Researcher: The target is an HMA domain-containing protein from Xanthomonadaceae.

Target sequence: MTQFRISLSGTAPDLQVLEDALQDADPSVLLDIEPLSRVLRISTLLDEHSLLPALGRGGLSISAAQLERVPSECCGGCGG

Starting nanobody, numbered sequentially along the chain: QVQLAETGGGLVQPGGARTLSCAASESISNFIYMGWYRQAPGKPRELVAEIWSEGPIFYGDSLKGRFTISRDNAANTVNLQMNNLAPEDTALYYCNALRRVRGRLRTYWGQGTQVTVSS

Predicted starting complex, target first:
């Protein structure tokens, strides 16, 4: 799973529509919003090249520069 | 199944003030945030204000401190106080809310209330 962060400025997309579009591309996706900021967190099996089109279908048209990739989470041995 | 009902729209003179209210069919403490967007003719919809259940408030860049959002837990409403209104504030104002239902994000929108500022 790869984690991405997207800072929302001003007008946000409809997050329900965005979540539905992401789930169509990756049924295992986790979409969340940080409680003290307007930052989306996305955990997904998609890579950047697959994620950007799915975001666009969900109403969030952003550039690769706005998509922050978080290094792999360490969970005691990654997968084990 | 959540319903949002806006009230308080109407015609107002330049320099005037107006309060919009958004009543929710469920407790407003259950939402991650509630807020207001607006759309003027020929312009994209823009953020006006949003208030988060954990306290933070965010305002749109064009408002310059003229608008204030607040929660009224007793009335179960989120209110937008608009001061020093100008013709550029004429728009359809929408209440929106975000919550999590069974692990999923759900967004709700009201039908909108029109605010018209004219001399």
């Amino acid at each position: 799973m790869t984690q991405f962060r997207i800072s929302l400025s001003g007008t946000a997309p409809d997050l329900q529509v965005l979540e539905d579009a992401l789930q169509d591309a990756d049924p295992s996706v986790l979409l969340d919003i940080e409680p003290l900021s307007r930052v989306l967190r996305i955990s997904t099996l998609l890579d950047e090249h697959s994620l950007l089109p799915a975001l666009g279908r969900g109403g969030l048209s952003i550039s690769a520069a706005q998509l922050e990739r978080v290094p792999s989470e360490c969970c005691g041995g990654c997968g084990g | 199944q959540v319903q949002l009902a806006e009230t308080g729209g109407g015609l107002v003179q330049p320099g005037g003030a107006r309060t919009l209210s958004c009543a929710a069919s469920e407790s407003i403490s259950n939402f991650i945030y509630m807020g207001w967007y607006r759309q003027a003719p020929g312009k994209p919809r823009e953020l006006v204000a949003e208030i988060w259940s954990e306290g933070p408030i965010f305002y749109g860049d064009s408002l310059k401190g003229r608008f204030t959002i607040s929660r009224d837990n007793a009335a179960n409403t989120v209110n937008l106080q608009m001061n020093n209104l100008a013709p550029e504030d004429t728009a359809l104002y929408y209440c929106n809310a975000l919550r999590r239902v069974r692990g999923r994000l759900r967004t709700y929108w009201g039908q909108g209330t029109q605010v018209t500022v004219s001399s």

Modeller: All structures here are computed, and every effect on binding is a judgement from those predictions rather than a measurement.

Researcher: Round 1 mutates the nanobody with Y33→H + R106→P. What happens?

Modeller: The pair is predicted to be harmful, so the starting design stays the parent. Y33 in CDR1 only grazes the target's L15 and I33, while R106 in CDR3 rests against its Q16. The variant has no reliable pose. Proline may strain the loop backbone, but neither mutation can be singled out.

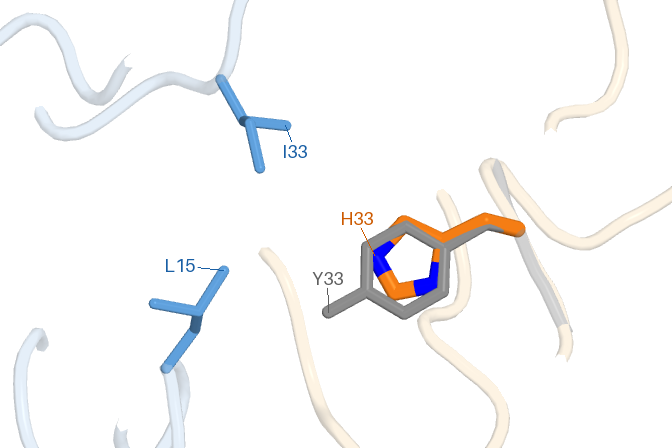
Y33→H overlaid on the parent's pose near target L15 and I33, with the old side chain gray, the new one orange and target residues blue. Here and below, any dashes link polar atoms that lie close in one sampled model; the text follows the consensus of the predictions, so the two can differ.

Researcher: How about F58→W + L105→F?

Modeller: That ranks far better and becomes the parent. In CDR2, F58 lies against the target's R38; tryptophan keeps this, reaches L36 and hydrogen-bonds to the P35 backbone, which phenylalanine's ring cannot do. In CDR3, F105 retains leucine's packing on target L15 and L31 and its backbone hydrogen bond to E19, while also covering Q16 and E19. The binder's R100 gains a salt bridge to E19 too. Larger aromatics plausibly fill both sites better, though the credit is shared.

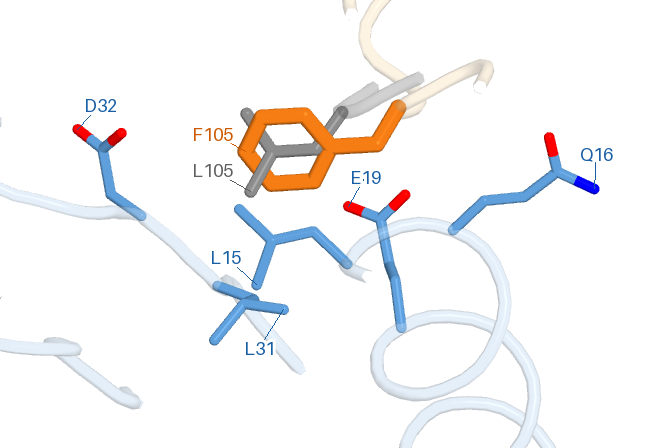
L105→F with target L15, Q16, E19, L31 and D32.

Researcher: What does R104→Q + T107→L do in CDR3?

Modeller: Its predicted effect is negative. R104 forms salt bridges with E19 and D20 on the target's helix, and neutral glutamine keeps just the hydrogen bond to Q23. Leucine at 107 still touches target D14 but lacks threonine's hydroxyl to bond with it. Either loss could matter on this acidic surface.

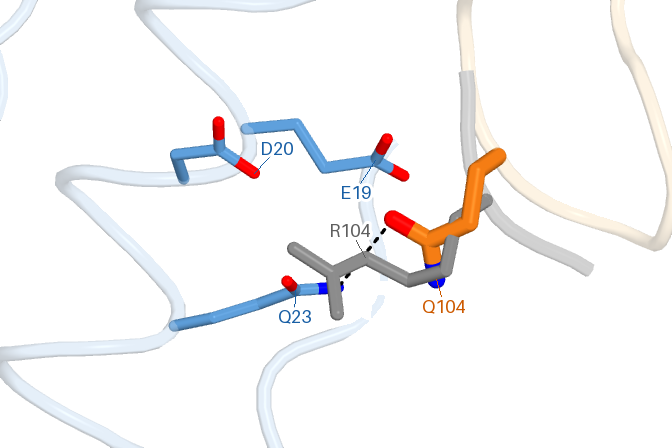
R104→Q with target E19, D20 and Q23.

Researcher: And R100→Q, in the same loop?

Modeller: It is predicted to diminish binding. Arginine bridges the target's E19 and D32 and hydrogen-bonds to the L31 backbone, whereas glutamine merely brushes L31 and D32. A positive charge probably suits the space between those carboxylates.

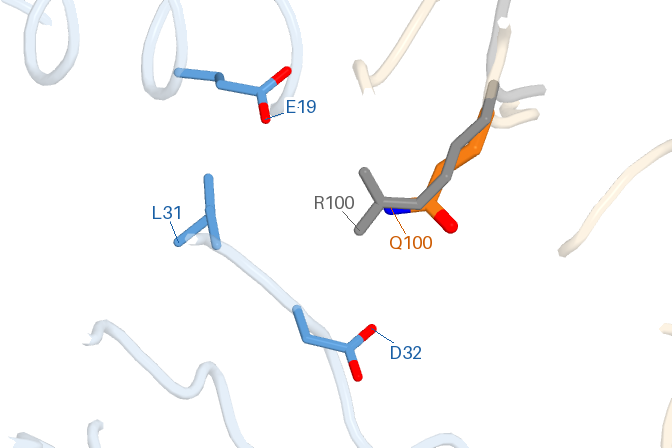
R100→Q with target E19, L31 and D32.

Researcher: Round 5 is R100→K + F105→Y.

Modeller: Together they are predicted to be harmless, with no clear gain, so the parent stays. Tyrosine reproduces phenylalanine's contacts. Lysine loses arginine's salt bridges and only skims target L31, so those bridges are not indispensable here. Retaining the charge may be enough, or tyrosine may compensate.

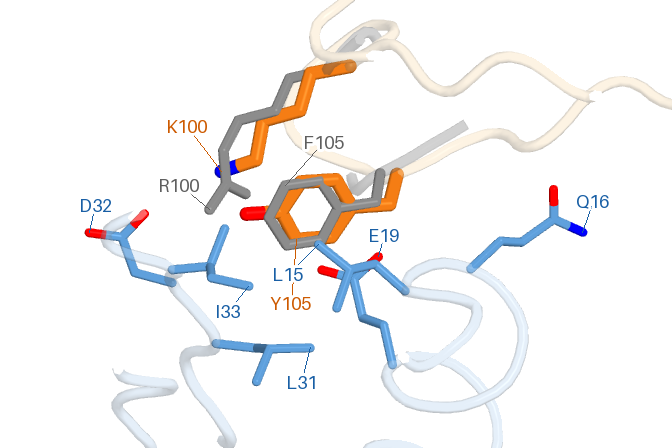
R100→K + F105→Y with target L15, Q16, E19, L31, D32 and I33.

Researcher: What about F105→K?

Modeller: The variant ranks far worse, with no dependable pose. The parent's ring lies on the target's L15 and L31, a hydrophobic patch between helix and strand. A flexible, charged lysine is probably a poor cover for it, even with E19 nearby.

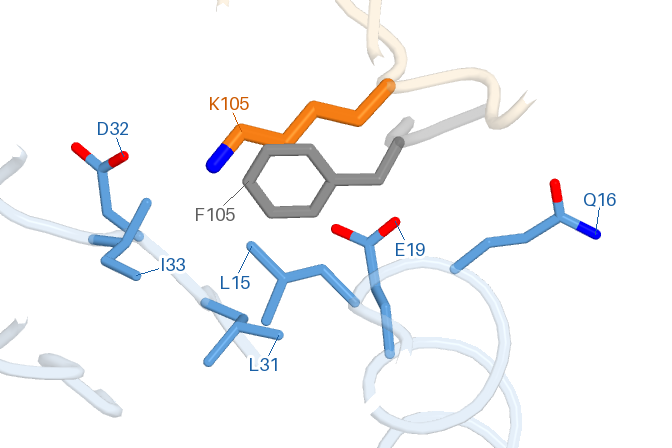
F105→K overlaid on the parent's pose, with target L15, Q16, E19, L31, D32 and I33.

Researcher: How does T107→V fare?

Modeller: It is predicted to be damaging. Valine has nearly threonine's shape, with a methyl replacing the hydroxyl. The backbone hydrogen bond to target Q16 survives, but the bond and packing with D14 disappear. This suggests that the position prefers a polar side chain able to donate a hydrogen bond.

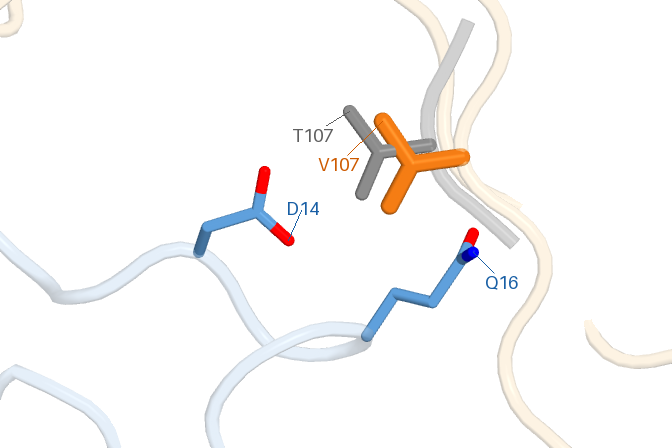
T107→V with target D14 and Q16.

Researcher: Next comes F105→H.

Modeller: The predicted effect is strongly negative. Histidine adds a hydrogen bond to the target's E19 but stops packing against L31 and Q16. The binder's R100 also loses its links to E19 and L31. A smaller, more polar ring apparently cannot replace the broad hydrophobic cover.

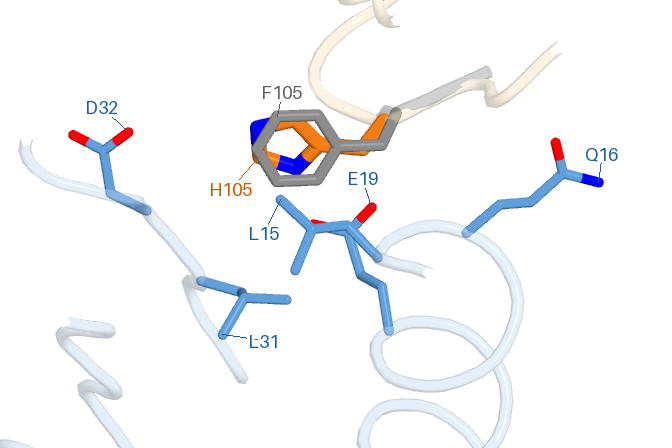
F105→H with target L15, Q16, E19, L31 and D32.

Researcher: In CDR2, what comes of W52→I + W58→Y?

Modeller: That combination ranks worse. W52 spans the target's I33 and P35, while isoleucine reaches only P35. Tyrosine at 58 stays on R38, but gives up packing on L36 and bonds to the backbone of L36 instead of P35. The binder's P56 also leaves P35, and R100 loses E19. Reduced coverage may be the cost, though the mutations cannot be separated.

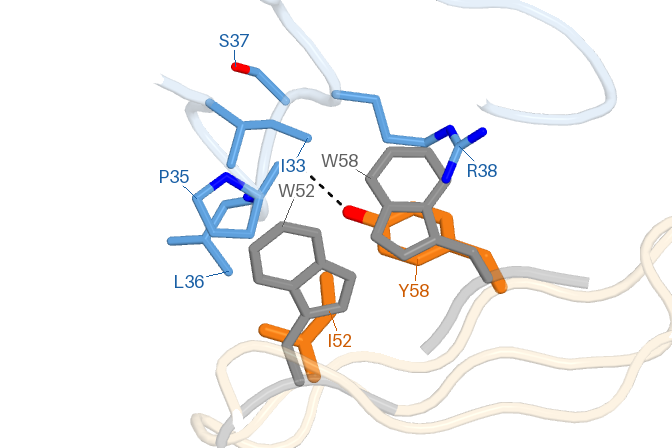
W52→I + W58→Y with target I33, P35, L36, S37 and R38.

Researcher: Round 10 pairs R100→S + T107→E.

Modeller: They are predicted to be very harmful, and no convincing pose emerges. Serine is too short and uncharged to reproduce R100's bridges to target E19 and D32. Glutamate would put a negative charge beside target D14, where threonine makes a hydrogen bond. Both plausibly work against pairing with an acidic face.

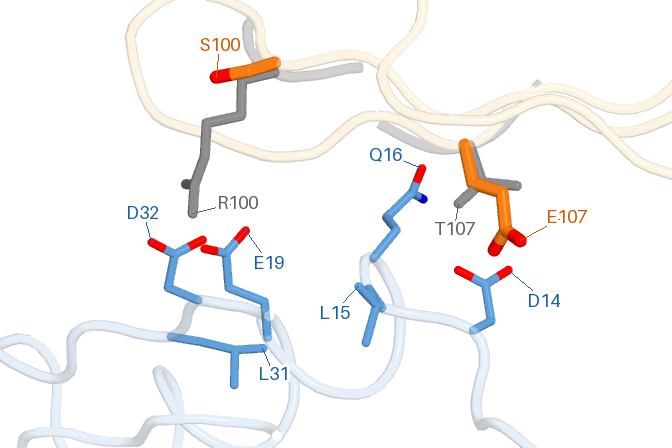
R100→S + T107→E overlaid on the parent's pose, with target D14, L15, Q16, E19, L31 and D32.

Researcher: What is the call on W52→Y?

Modeller: It is predicted to boost binding, and it is carried forward as the parent. Tyrosine covers target I33 and P35 just as tryptophan does, and the binder's framework L47 regains a contact with target G10. The smaller ring might let the domain settle more comfortably, but the contacts offer little explanation.

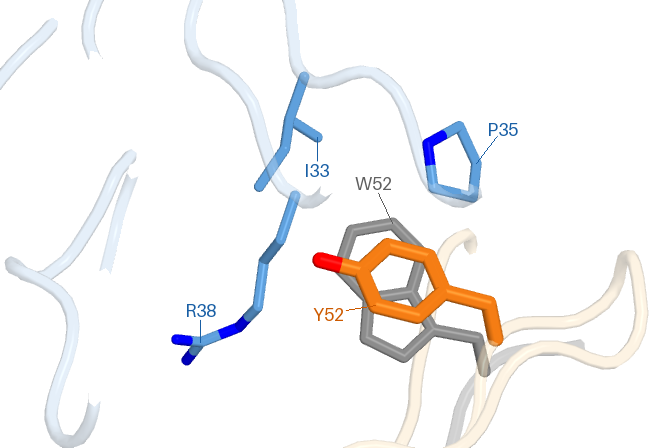
W52→Y with target I33, P35 and R38.

Researcher: And F105→Y + T107→S?

Modeller: These are predicted to be tolerated, ranking about level with the parent, which is kept. Tyrosine still covers the target's L15, E19 and L31. Serine loses some packing but preserves the hydrogen bond to D14, which the binder's W109 now also bonds with. That fits polarity mattering more than bulk at 107.

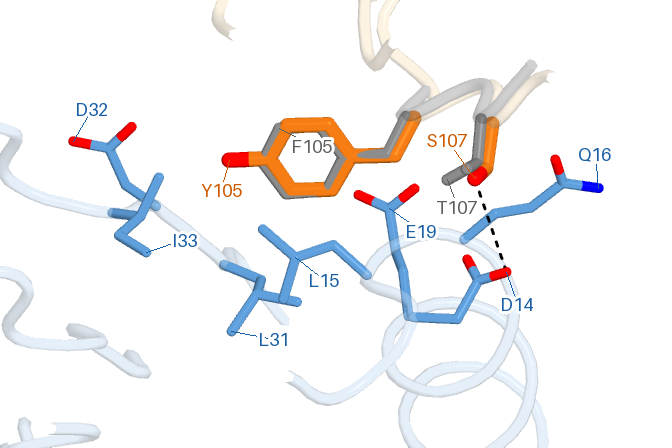
F105→Y + T107→S with target D14, L15, Q16, E19, L31, D32 and I33.

Researcher: What follows from E50→Y + R104→K?

Modeller: The design ranks much worse. E50 in CDR2 forms a salt bridge with the target's R38, and tyrosine finds no stable partner. Lysine at 104 keeps the charge but loses the bridges to E19 and D20, hardly reaching E19 and Q23. Charge pairing goes at both ends of the interface, so either mutation could be responsible.

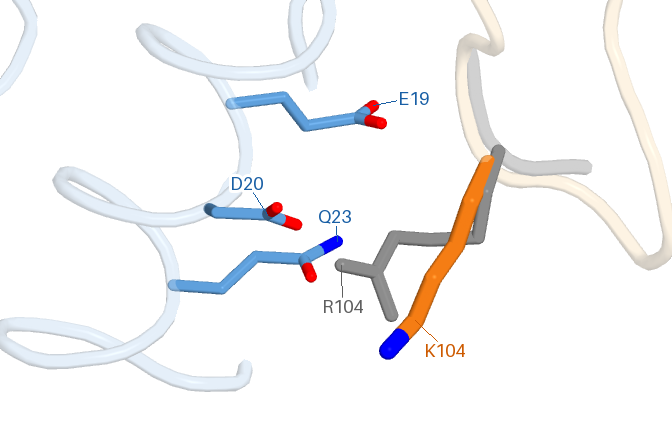
R104→K with target E19, D20 and Q23.

Researcher: Round 14 is R106→H.

Modeller: It is predicted to diminish binding sharply, leaving no trustworthy pose. In this parent R106 makes only a glancing contact with target Q16, so the contacts don't account for so large an effect.

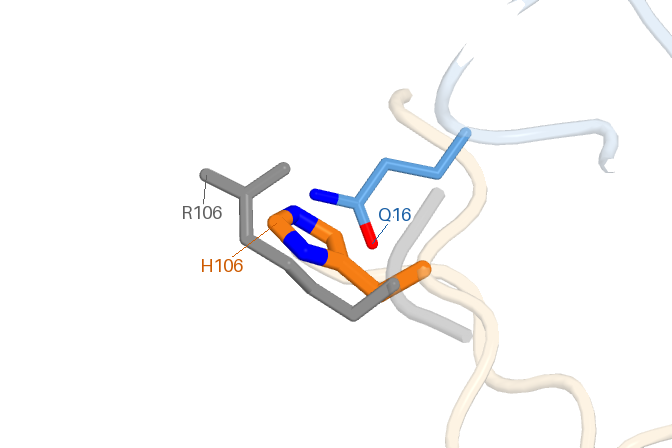
R106→H overlaid on the parent's pose, with target Q16.

Researcher: How do E50→Q + L98→H compare?

Modeller: Their predicted effect is heavily negative. Neutral glutamine loses the salt bridge to target R38. In CDR3, L98 packs against target L15, whereas histidine shifts to D14. The binder's L47 also loses its hold on G10 and T11. Losing a charge pair and a hydrophobic contact together may shift the whole fit.

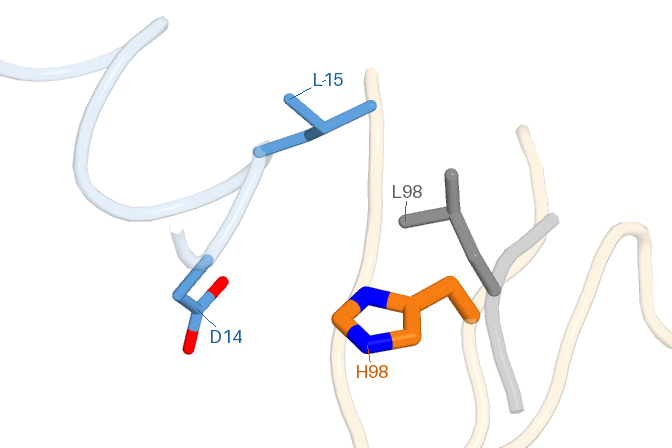
L98→H with target D14 and L15.

Researcher: What about R106→H + T107→Q?

Modeller: This pair is predicted to be advantageous and becomes the parent. H106, like arginine, just grazes target Q16. Q107 keeps the packing on D14 and the backbone bond to Q16, and trades the hydrogen bond with D14 for one to the L15 backbone. In the binder's framework, W109 now bonds with D14 and Y37 with the A12 backbone. Since R106→H alone ranks far worse, glutamine makes the difference in this setting, perhaps through its longer polar reach. Its effect without H106 is unknown.

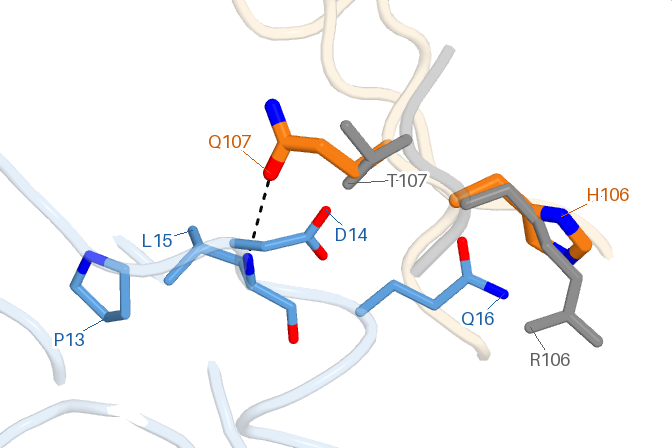
R106→H + T107→Q with target P13, D14, L15 and Q16.

Researcher: In CDR1, what does F31→L + Y33→F give?

Modeller: It ranks worse. Position 31 has no lasting target contact either way. F33 packs against target L15 more fully than tyrosine does, but the binder's Y37 and L47 lose their hydrogen bonds to A12 and T11. Disturbing that framework contact may outweigh the added packing.

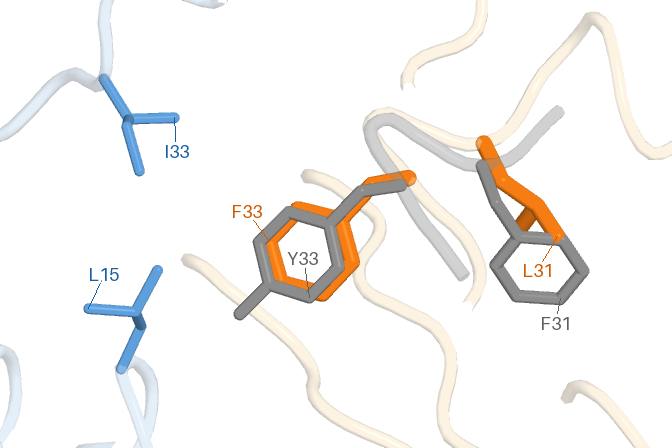
F31→L + Y33→F with target L15 and I33.

Researcher: And R99→I in CDR3?

Modeller: The predicted effect is neutral, and the parent is unchanged. Neither side chain holds a steady contact with the target, which probably explains why this charge is dispensable.

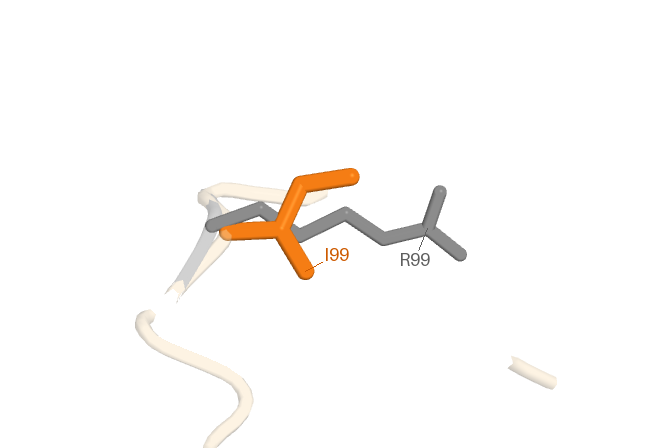
R99→I, with no target residue close enough to be drawn.

Researcher: Round 19 combines W58→H + F105→Y.

Modeller: That is predicted to be severely damaging. H58 keeps tryptophan's contacts with target P35, S37 and R38, and Y105 even adds a hydrogen bond to the L31 backbone. However, the binder's Y37 and L47 lose their bonds to the A12 and T11 loop. Tyrosine at 105 is tolerated in earlier pairs, so suspicion falls on the smaller ring at 58, though its own contacts don't explain the drop.

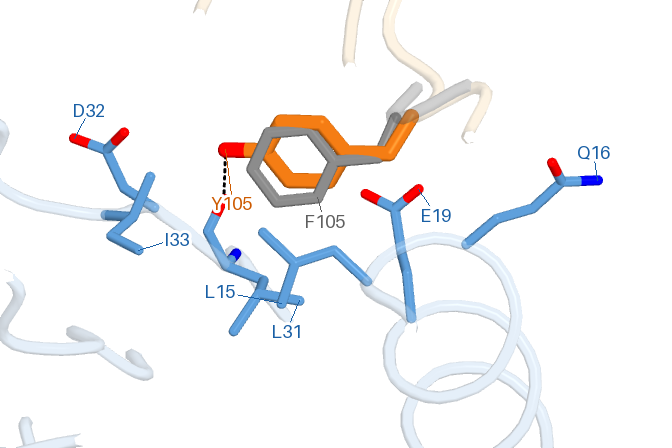
F105→Y with target L15, Q16, E19, L31, D32 and I33.

Researcher: Which design is best overall?

Modeller: The one from round 16, carrying W52→Y + F58→W + L105→F + R106→H + T107→Q. It ranks far better than the start, and its interface is predicted with confidence.

Final sequence: QVQLAETGGGLVQPGGARTLSCAASESISNFIYMGWYRQAPGKPRELVAEIYSEGPIWYGDSLKGRFTISRDNAANTVNLQMNNLAPEDTALYYCNALRRVRGRFHQYWGQGTQVTVSS

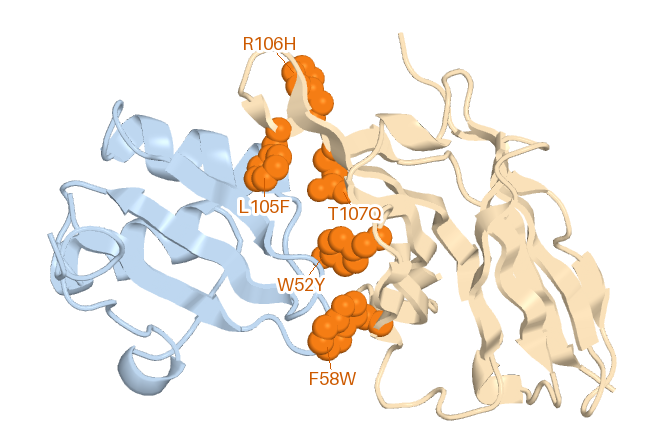
The final complex, with the target pale blue, the binder pale orange and side chains that differ from the start as orange spheres.

Researcher: So what does this target want from a binder?

Modeller: The predictions favor hydrophobic cover flanked by matching charges. Over the target's L15 and L31, they favor phenylalanine at binder position 105, with tyrosine tolerated in some pairs and L98 alongside. Across target I33 to R38, they favor tyrosine at 52 and tryptophan at 58, with E50 pairing with R38. The acidic E19, D20 and D32 are met by arginines at 100 and 104, although lysine at 100 is tolerated with Y105. Near target D14, position 107 does best with a neutral hydrogen-bond donor, especially glutamine together with H106. The framework's Y37, L47 and W109 hold the loop from G10 to D14.

The predictions argue against lysine or histidine at 105, glutamine at 100, a nonpolar side chain at 107, and H106 beside T107. On the weaker evidence of paired mutations, they also discourage replacing E50, L98 or R104, shrinking W58, or putting an acid next to the target's D14.